Client: The target is a YCII-related domain-containing protein, possibly just one domain of it: MRYMLILHADEVAGAAIPPEQMKAAMDQMGAYAQALEKAGAFIATEALDFAAKGSLVSVRDGETQVQDGPFVESREQFGGYFIIEAANEDEARQWAARCPAAFWGTIEVRRIRDRSEY

The starting design is a 91-residue minibinder: NSLDSAAFTLSLALNNLYNGAAAETGSLSAALEAIESLDLSQKREILKKAYEGMGVKKEEAEKLAEKVPEEEIVETANDYKDKMEKIVKSQ

The predicted pose of the binder on its target:
């Protein structure tokens, strides 16, 4: 089964981190991705720009509406993800607990639906 | 903010070691054993190397790591080990 590990972090605190500390954190994230690859569990990862730099797009009564992000007012914002292969949610939560980003933020664990389920 | 606390720094460094050991051995039990086998001197060396990775010069990193009370190092490592044991036991 596929799971998305959704990384939420305090973007204000993150922007204040010295460059050397940020590099060390990113190196640890790289080692984590390598652990996923060696286990055969790695599918994808991406880091996102700050939520406030994003756009929110909707269509109402035939009209396109565009607003600046973030979508929700929250201390922690969605800033990146992993997509992993895991046998069940318990295994996916174990991978989430091993993620370095869990130490400075929160990881939301969501199962990715198989196409046969819709 | 506890992001640069010694407990936070050591916990993250132990997590990096655990992930590396698990990747190399293919075994979460072996990775946990690697963490459990560390003595106090080895934990201080890990903390020193973590400070160096954050850009702290070697001499300063050694002083920072030596300043951390033994009891804080032991408690931090035990808390980390307990969390990882739950992961191993759910296999």
């Amino acid at each position: 089964m596929r799971y998305m590990l959704i990384l939420h972090a305090d973007e204000v605190a993150g922007a204040a981190i010295p460059p050397e500390q940020m590099k060390a954190a990113m190196d640890q994230m790289g080692a984590y991705a390598q652990a996923l690859e060696k286990a055969g569990a790695f599918i994808a990862t991406e880091a996102l720009d700050f939520a406030a730099k994003g756009s929110l797009v909707s269509v109402r009564d035939g009209e396109t509406q565009v607003q600046d992000g973030p979508f929700v007012e929250s201390r922690e914002q969605f800033g990146g993800y992993f997509i992993i292969e895991a046998a069940n949610e318990d295994e996916a939560r174990q991978w989430a607990a091993r993620c370095p980003a869990a130490f400075w933020g929160t990881i939301e664990v969501r199962r990715i639906r198989d196409r046969s389920e819709y | 903010n506890s992001l640069d606390s010694a407990a936070f720094t050591l916990s993250l460094a132990l997590n990096n070691l655990y992930n590396g050991a698990a990747a190399e051995t293919g075994s979460l039990s072996a990775a946990l054993e690697a963490i459990e086998s560390l003595d106090l001197s080895q934990k201080r060396e890990i903390l020193k190397k973590a400070y160096e990775g954050m850009g702290v010069k070697k001499e300063e990193a050694e002083k920072l790591a030596e300043k951390v009370p033994e009891e804080e190092i032991v408690e931090t490592a035990n808390d980390y080990k307990d969390k990882m044991e739950k992961i191993v036991k759910s296999q």

Where do they meet?

Consultant: On a helical face of the target. The binder's first helix lays Phe8, Ser11 and Leu12 against a hydrophobic patch formed by target Pro100, Phe103 and Trp104, while binder Asn15, Tyr18 and Asn19 gather around target Arg98. The binder's fifth helix reaches target Gln94 and Ala97. All structures and binding effects here are computed rather than measured, and may be mistaken.

Client: What does the first round's mutation, L3I in the binder's opening loop, do?

Consultant: It leaves predicted binding about the same. Binder Leu3 rests against target Trp104, and isoleucine keeps that contact while also reaching target Ile17. The two side chains are similarly sized and greasy, and the added contact brings no clear benefit, so Leu3 stays.

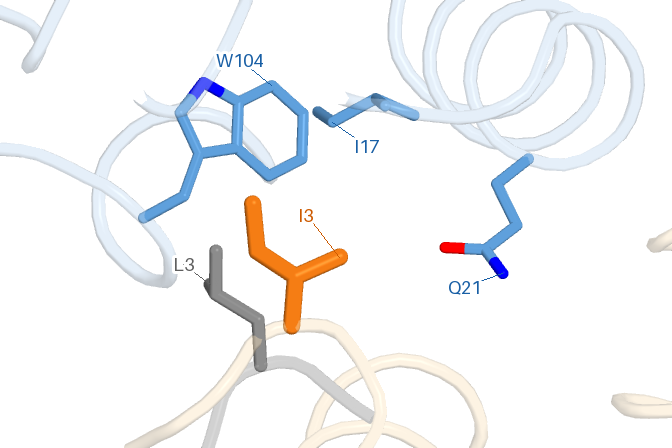
L3I near target Ile17, Gln21 and Trp104, with the old side chain gray, the new one orange and target residues blue. Each close-up shows one of several predicted models, with close polar atoms joined by dashes; the discussion ignores those that don't recur across predictions.

Client: And N15D, in the first helix?

Consultant: That variant is predicted to bind far worse. Binder Asn15 hydrogen-bonds to the backbone of target Arg98 and lies against target Phe103; with aspartate, the binder has no reliable placement. Aspartate has nearly the same shape, but is charged and lacks the amide hydrogen-bond donor, which the target backbone probably needs.

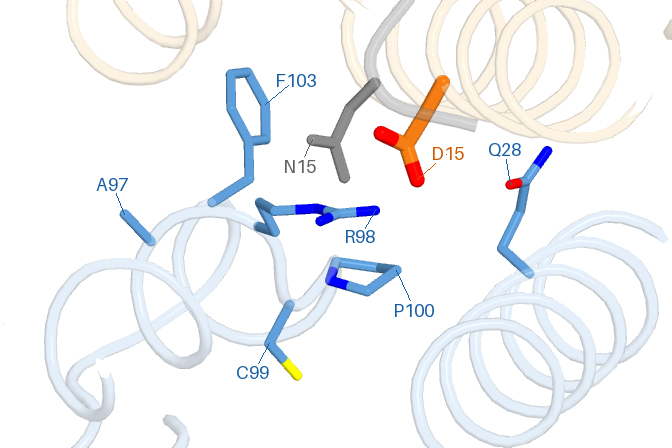
N15D beside target Gln28, Ala97, Arg98, Cys99, Pro100 and Phe103.

Client: What about L3Y together with N16H?

Consultant: The pair is predicted to boost binding, and this becomes the working design. Binder Tyr3 gives up target Trp104 and only grazes target Gln21. In the first helix, binder His16 settles against target Gln28, which asparagine merely brushed, and binder Asn19 gains contact with target Tyr32. The histidine ring may offer a broader packing surface, but neither mutation can be credited alone.

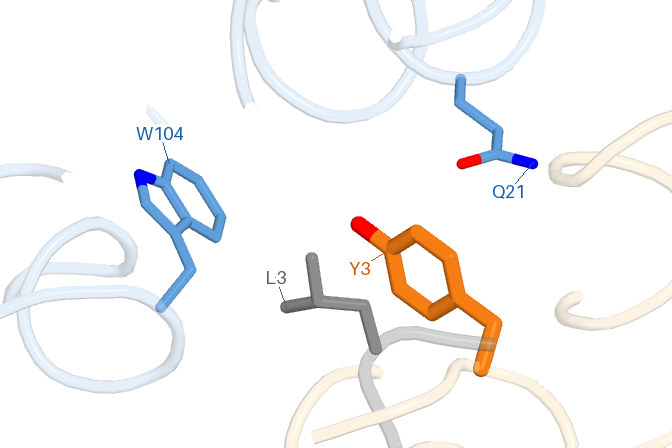
L3Y with target Gln21 and Trp104.

Client: How does N19F fare, further along the first helix?

Consultant: It makes a far poorer predicted binder. Binder Asn19 nestles against target Ala31 and Tyr32 and hydrogen-bonds to the backbone and side chain of target Arg98. Phenylalanine cannot make those bonds and is much bulkier, which may be why no trustworthy complex emerges.

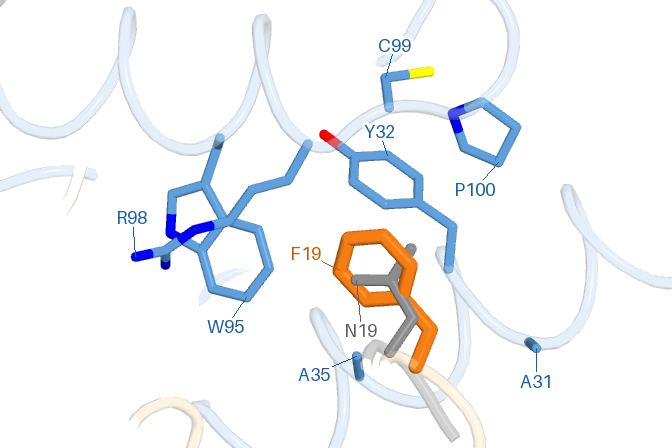
N19F among target Ala31, Tyr32, Ala35, Trp95, Arg98, Cys99 and Pro100.

Client: And L12F, in the same helix?

Consultant: It is predicted to diminish binding. Binder Phe12 meets the same target residues as leucine: Gln28, Pro100, Phe103 and Trp104. Binder Asn15 gains packing against target Arg98, but binder Asn19 loses target Tyr32, and binder Ser90 loses a hydrogen bond to target Gln94. The larger ring may shift how the whole binder sits, and Leu12 is kept.

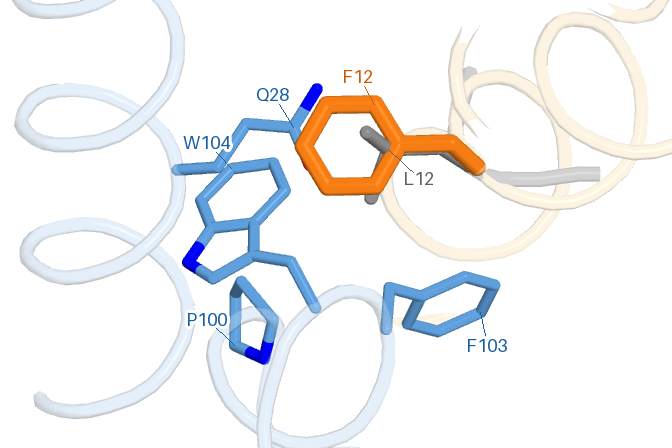
L12F against target Gln28, Pro100, Phe103 and Trp104.

Client: What happens with N15Q?

Consultant: The design is predicted to bind far worse. Binder Asn15's bond to the target Arg98 backbone and its contact with target Phe103 give way to an uncertain placement. Glutamine retains the amide but carries it one carbon further out, suggesting that reach matters here as well as chemistry.

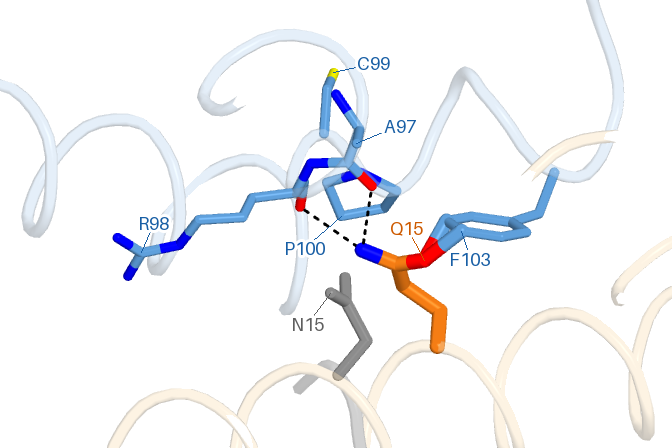
N15Q near target Ala97, Arg98, Cys99, Pro100 and Phe103.

Client: And N15H?

Consultant: This is a far poorer predicted binder too, without a dependable bound arrangement. Histidine can donate a hydrogen bond, but its ring probably cannot present the donor to the target Arg98 backbone as asparagine does while also fitting beside target Phe103.

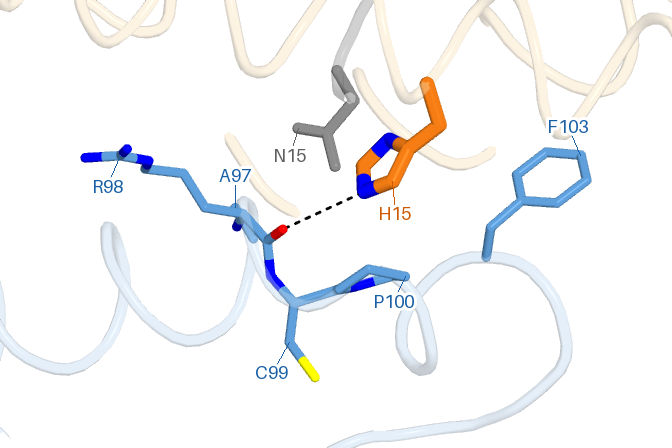
N15H alongside target Ala97, Arg98, Cys99, Pro100 and Phe103.

Client: The next round pairs H16L in the first helix with G53L in the third. What follows?

Consultant: Together they are predicted to diminish binding greatly. In the working design, binder His16 leans on target Gln28, and binder Gly53 skims target Glu20, Gln21 and Ala24. The variant cannot be placed with confidence. Leucine might suit the polar glutamine poorly, or crowd the space that glycine leaves open; this round cannot separate the two.

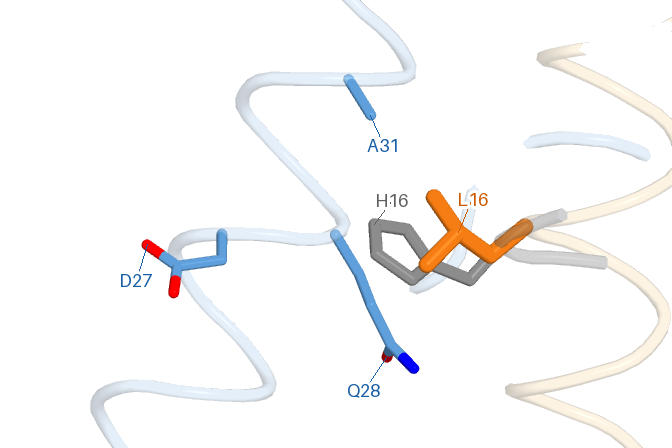
H16L with target Asp27, Gln28 and Ala31.

Client: What does E24R do, toward the end of the first helix?

Consultant: Predicted binding is essentially unchanged, so binder Glu24 stays. Both glutamate and arginine make only glancing contact with target Lys38. Reversing the charge ought to matter if there were an important salt bridge, so this position seems peripheral.

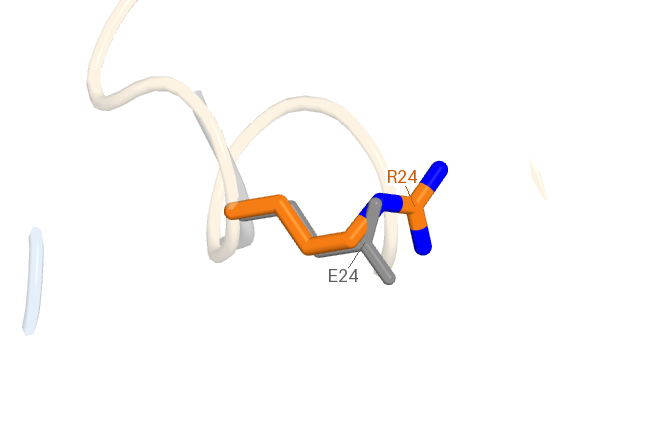
E24R, with no target residue close enough to be drawn.

Client: And L28R, in the second helix?

Consultant: That version is predicted to bind far worse. Binder Leu28 only brushes target Arg98, yet replacing it leaves the docking uncertain. So light a contact does not explain the result. A positive charge might repel target Arg98, or losing leucine might disturb the binder's own packing.

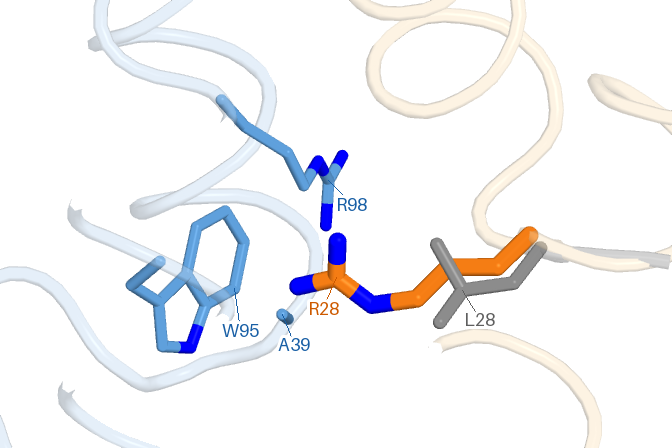
L28R, with the variant laid onto the earlier design's pose, near target Ala39, Trp95 and Arg98.

Client: How about N15L?

Consultant: It is predicted to diminish binding sharply, and no convincing complex appears. Leucine is close to asparagine in size and could in principle suit target Phe103, but its side chain cannot hydrogen-bond to the target Arg98 backbone. Taken with aspartate, glutamine and histidine, it suggests that binder position 15 needs a short, neutral amide.

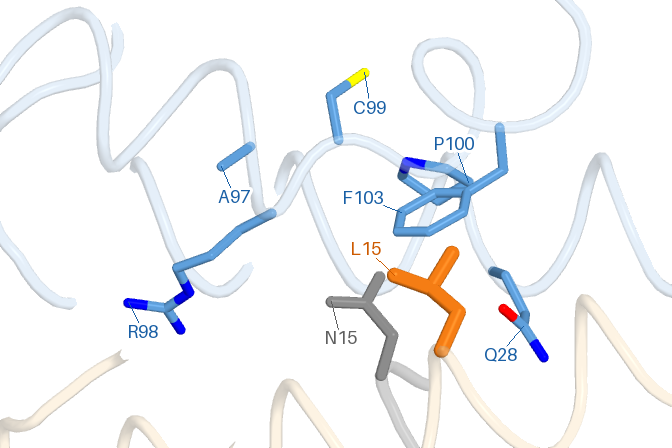
N15L amid target Gln28, Ala97, Arg98, Cys99, Pro100 and Phe103.

Client: What comes of H16G?

Consultant: The result is a poorer predicted binder. Glycine removes the ring that binder His16 sets against target Gln28, and the binding position becomes doubtful. Glycine also tends to loosen helices, so lost packing and a less stable first helix are both plausible causes.

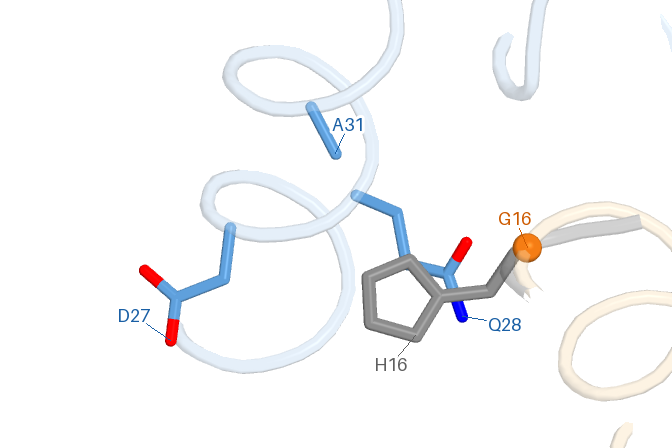
H16G beside target Asp27, Gln28 and Ala31.

Client: And S11M, also in the first helix?

Consultant: It is predicted to bind worse. Binder Ser11 hardly reaches target Phe103, whereas methionine presses against it. Binder Phe8, Tyr80 and Ile87 also gain contact with target Trp104, Phe103 and Ala97, respectively, but binder Asn19 loses target Tyr32. L12F shows that same loss, so extra bulk at this end of the helix may unsettle the fit further along.

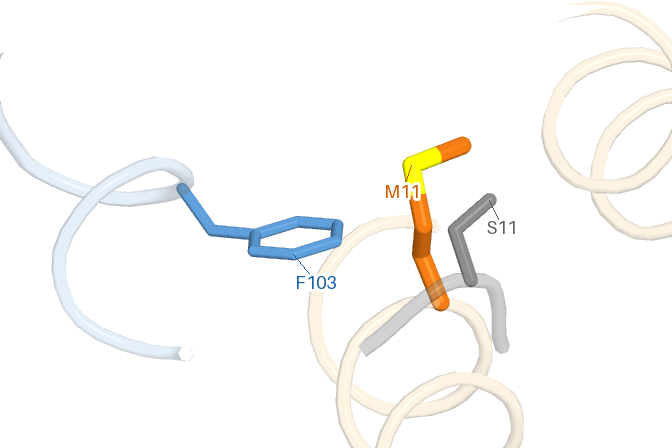
S11M next to target Phe103.

Client: What about F8Y, a turn earlier?

Consultant: This one is a better predicted binder and becomes the working design. Binder Tyr8 lies against target Phe103 just as phenylalanine does, so the contacts do not explain the gain. The hydroxyl may suit a partly exposed edge while the ring preserves aromatic packing.

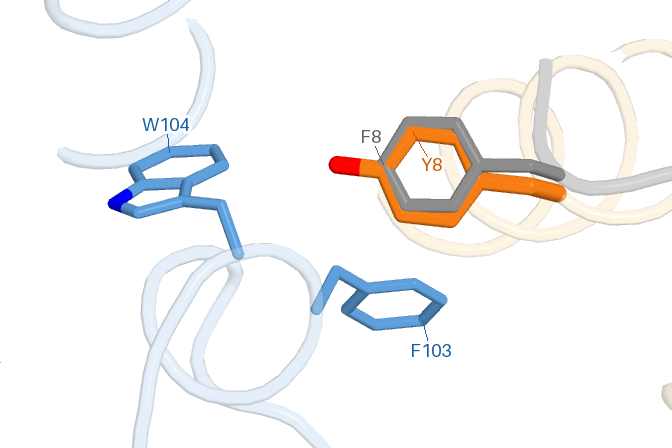
F8Y with target Phe103 and Trp104.

Client: How does E52A do, in the third helix?

Consultant: It is predicted to bind about equally well and is not carried forward. Binder Glu52 grazes target Glu20, while alanine has no consistent target contact. Elsewhere, binder Lys83 gains a hydrogen bond to the backbone of target Ala97. Neither that bond nor removing a possible repulsion between glutamates appears to count for much.

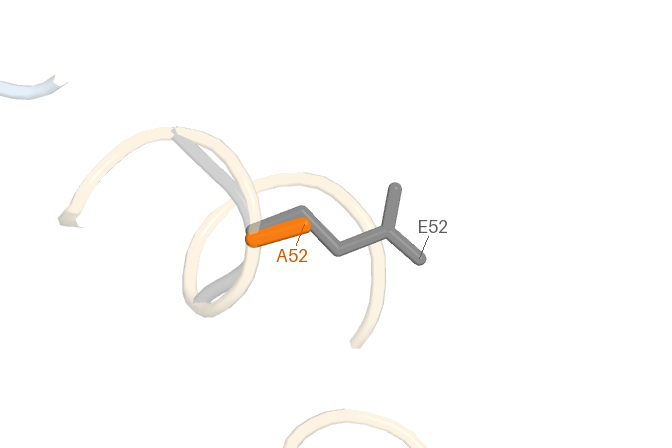
E52A, with no target residue near enough to appear.

Client: And Y8L combined with E52K?

Consultant: The combination is predicted to bind far worse. Binder Leu8 still touches target Phe103, and binder Lys52 makes no lasting contact, even with the oppositely charged target Glu20. Since position 52 tolerates alanine, losing the aromatic ring is a reasonable suspect, though an effect of lysine cannot be excluded.

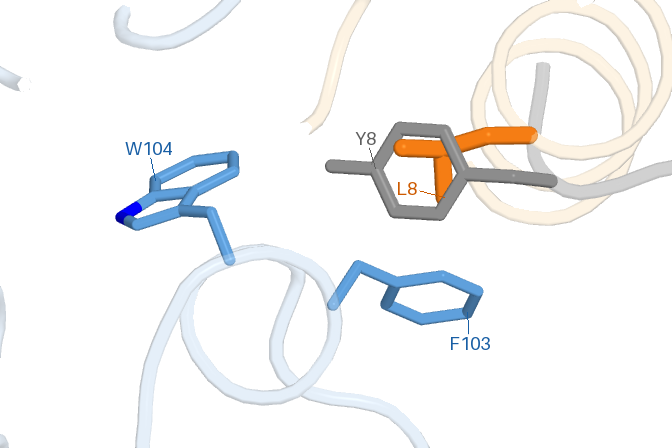
Y8L near target Phe103 and Trp104.

Client: What does G53F do?

Consultant: It is predicted to diminish binding. Binder Gly53 lies lightly against target Glu20, Gln21 and Ala24, whereas phenylalanine rests on Ala24 alone. Glycine lets helices approach closely, and a large ring may hold them apart. That would also fit the round containing G53L, without proving its cause.

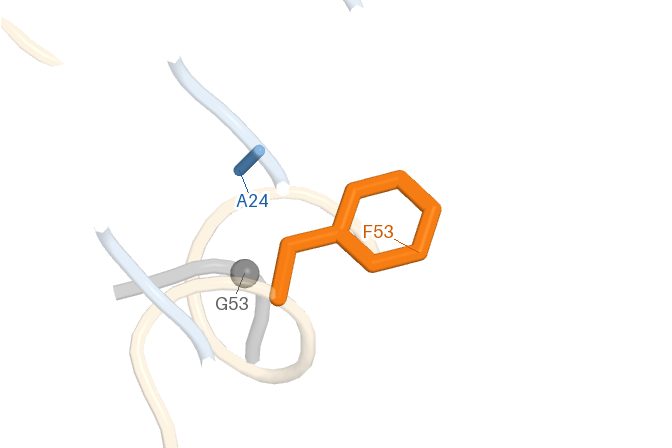
G53F against target Ala24.

Client: And A23K, back in the first helix?

Consultant: That gives a far poorer predicted binder. Binder Ala23 tucks its methyl group against target Gln34 and Ala35, while the lysine variant finds no reliable seat. The long side chain probably lacks room, and its charge may be unwelcome near target Lys38.

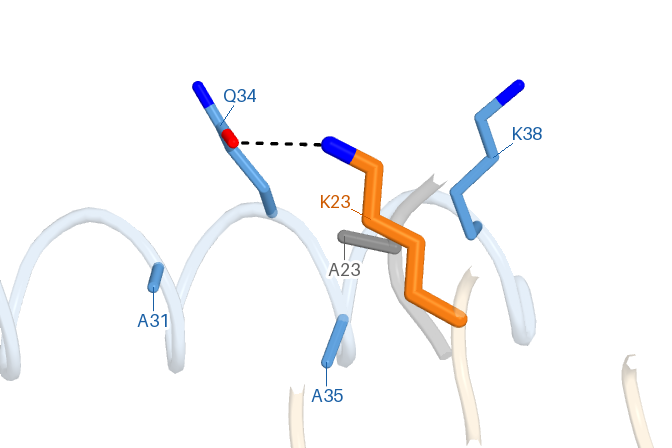
A23K among target Ala31, Gln34, Ala35 and Lys38.

Client: What about I87Q, in the fifth helix?

Consultant: It is predicted to boost binding and joins the working design. Binder Ile87 contacts target Gln94 and Arg98, while glutamine keeps only Gln94, so added contact is not the explanation. A flexible polar side chain may suit these polar surroundings better, and glutamine is generally more comfortable in a helix than the branched isoleucine.

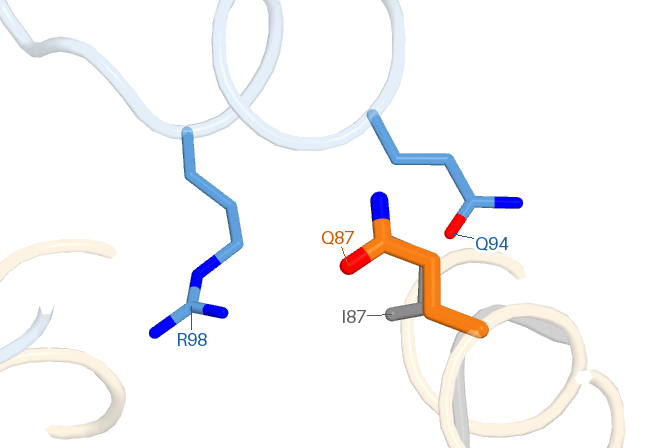
I87Q with target Gln94 and Arg98.

Client: Which design comes out best overall?

Consultant: The one carrying L3Y, F8Y, N16H and I87Q. It is a far better predicted binder than the starting design, and its interface is modelled with confidence. Its sequence is: NSYDSAAYTLSLALNHLYNGAAAETGSLSAALEAIESLDLSQKREILKKAYEGMGVKKEEAEKLAEKVPEEEIVETANDYKDKMEKQVKSQ

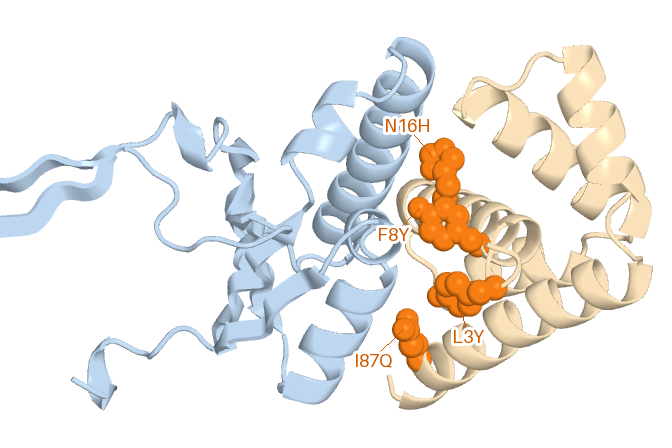
The whole final complex, with the target pale blue, the binder pale orange and the side chains that differ from the start as orange spheres.

Client: So what does this target want from a binder?

Consultant: The predictions favor a helix with precisely placed polar groups and close packing on either side. At its center, binder Asn15 and Asn19 hydrogen-bond to target Arg98, while binder Tyr18 and Met84 lie against that same arginine. Short, neutral amides appear to suit both asparagine positions, with firmer evidence at 15, since only phenylalanine is tried at 19.

On one side, the predictions favor an aromatic ring at binder position 8, preferably tyrosine, against target Phe103, and leucine at binder position 12 on the hydrophobic patch. On the other, they favor the small binder Ala23 against target Gln34 and Ala35. Binder His16 suits target Gln28, although its predicted gain comes paired with L3Y, and the polar binder Gln87 is preferred to isoleucine beside target Gln94.

They argue against replacing either central asparagine, adding bulk at binder positions 11, 12 or 53, putting glycine at 16, and placing long, positive side chains at 23 or 28. Binder positions 3, 24 and 52 each tolerate at least one substitution. Extra contact alone is a poor guide: predicted binding seems to depend more on preserving the fit around target Arg98 and Phe103.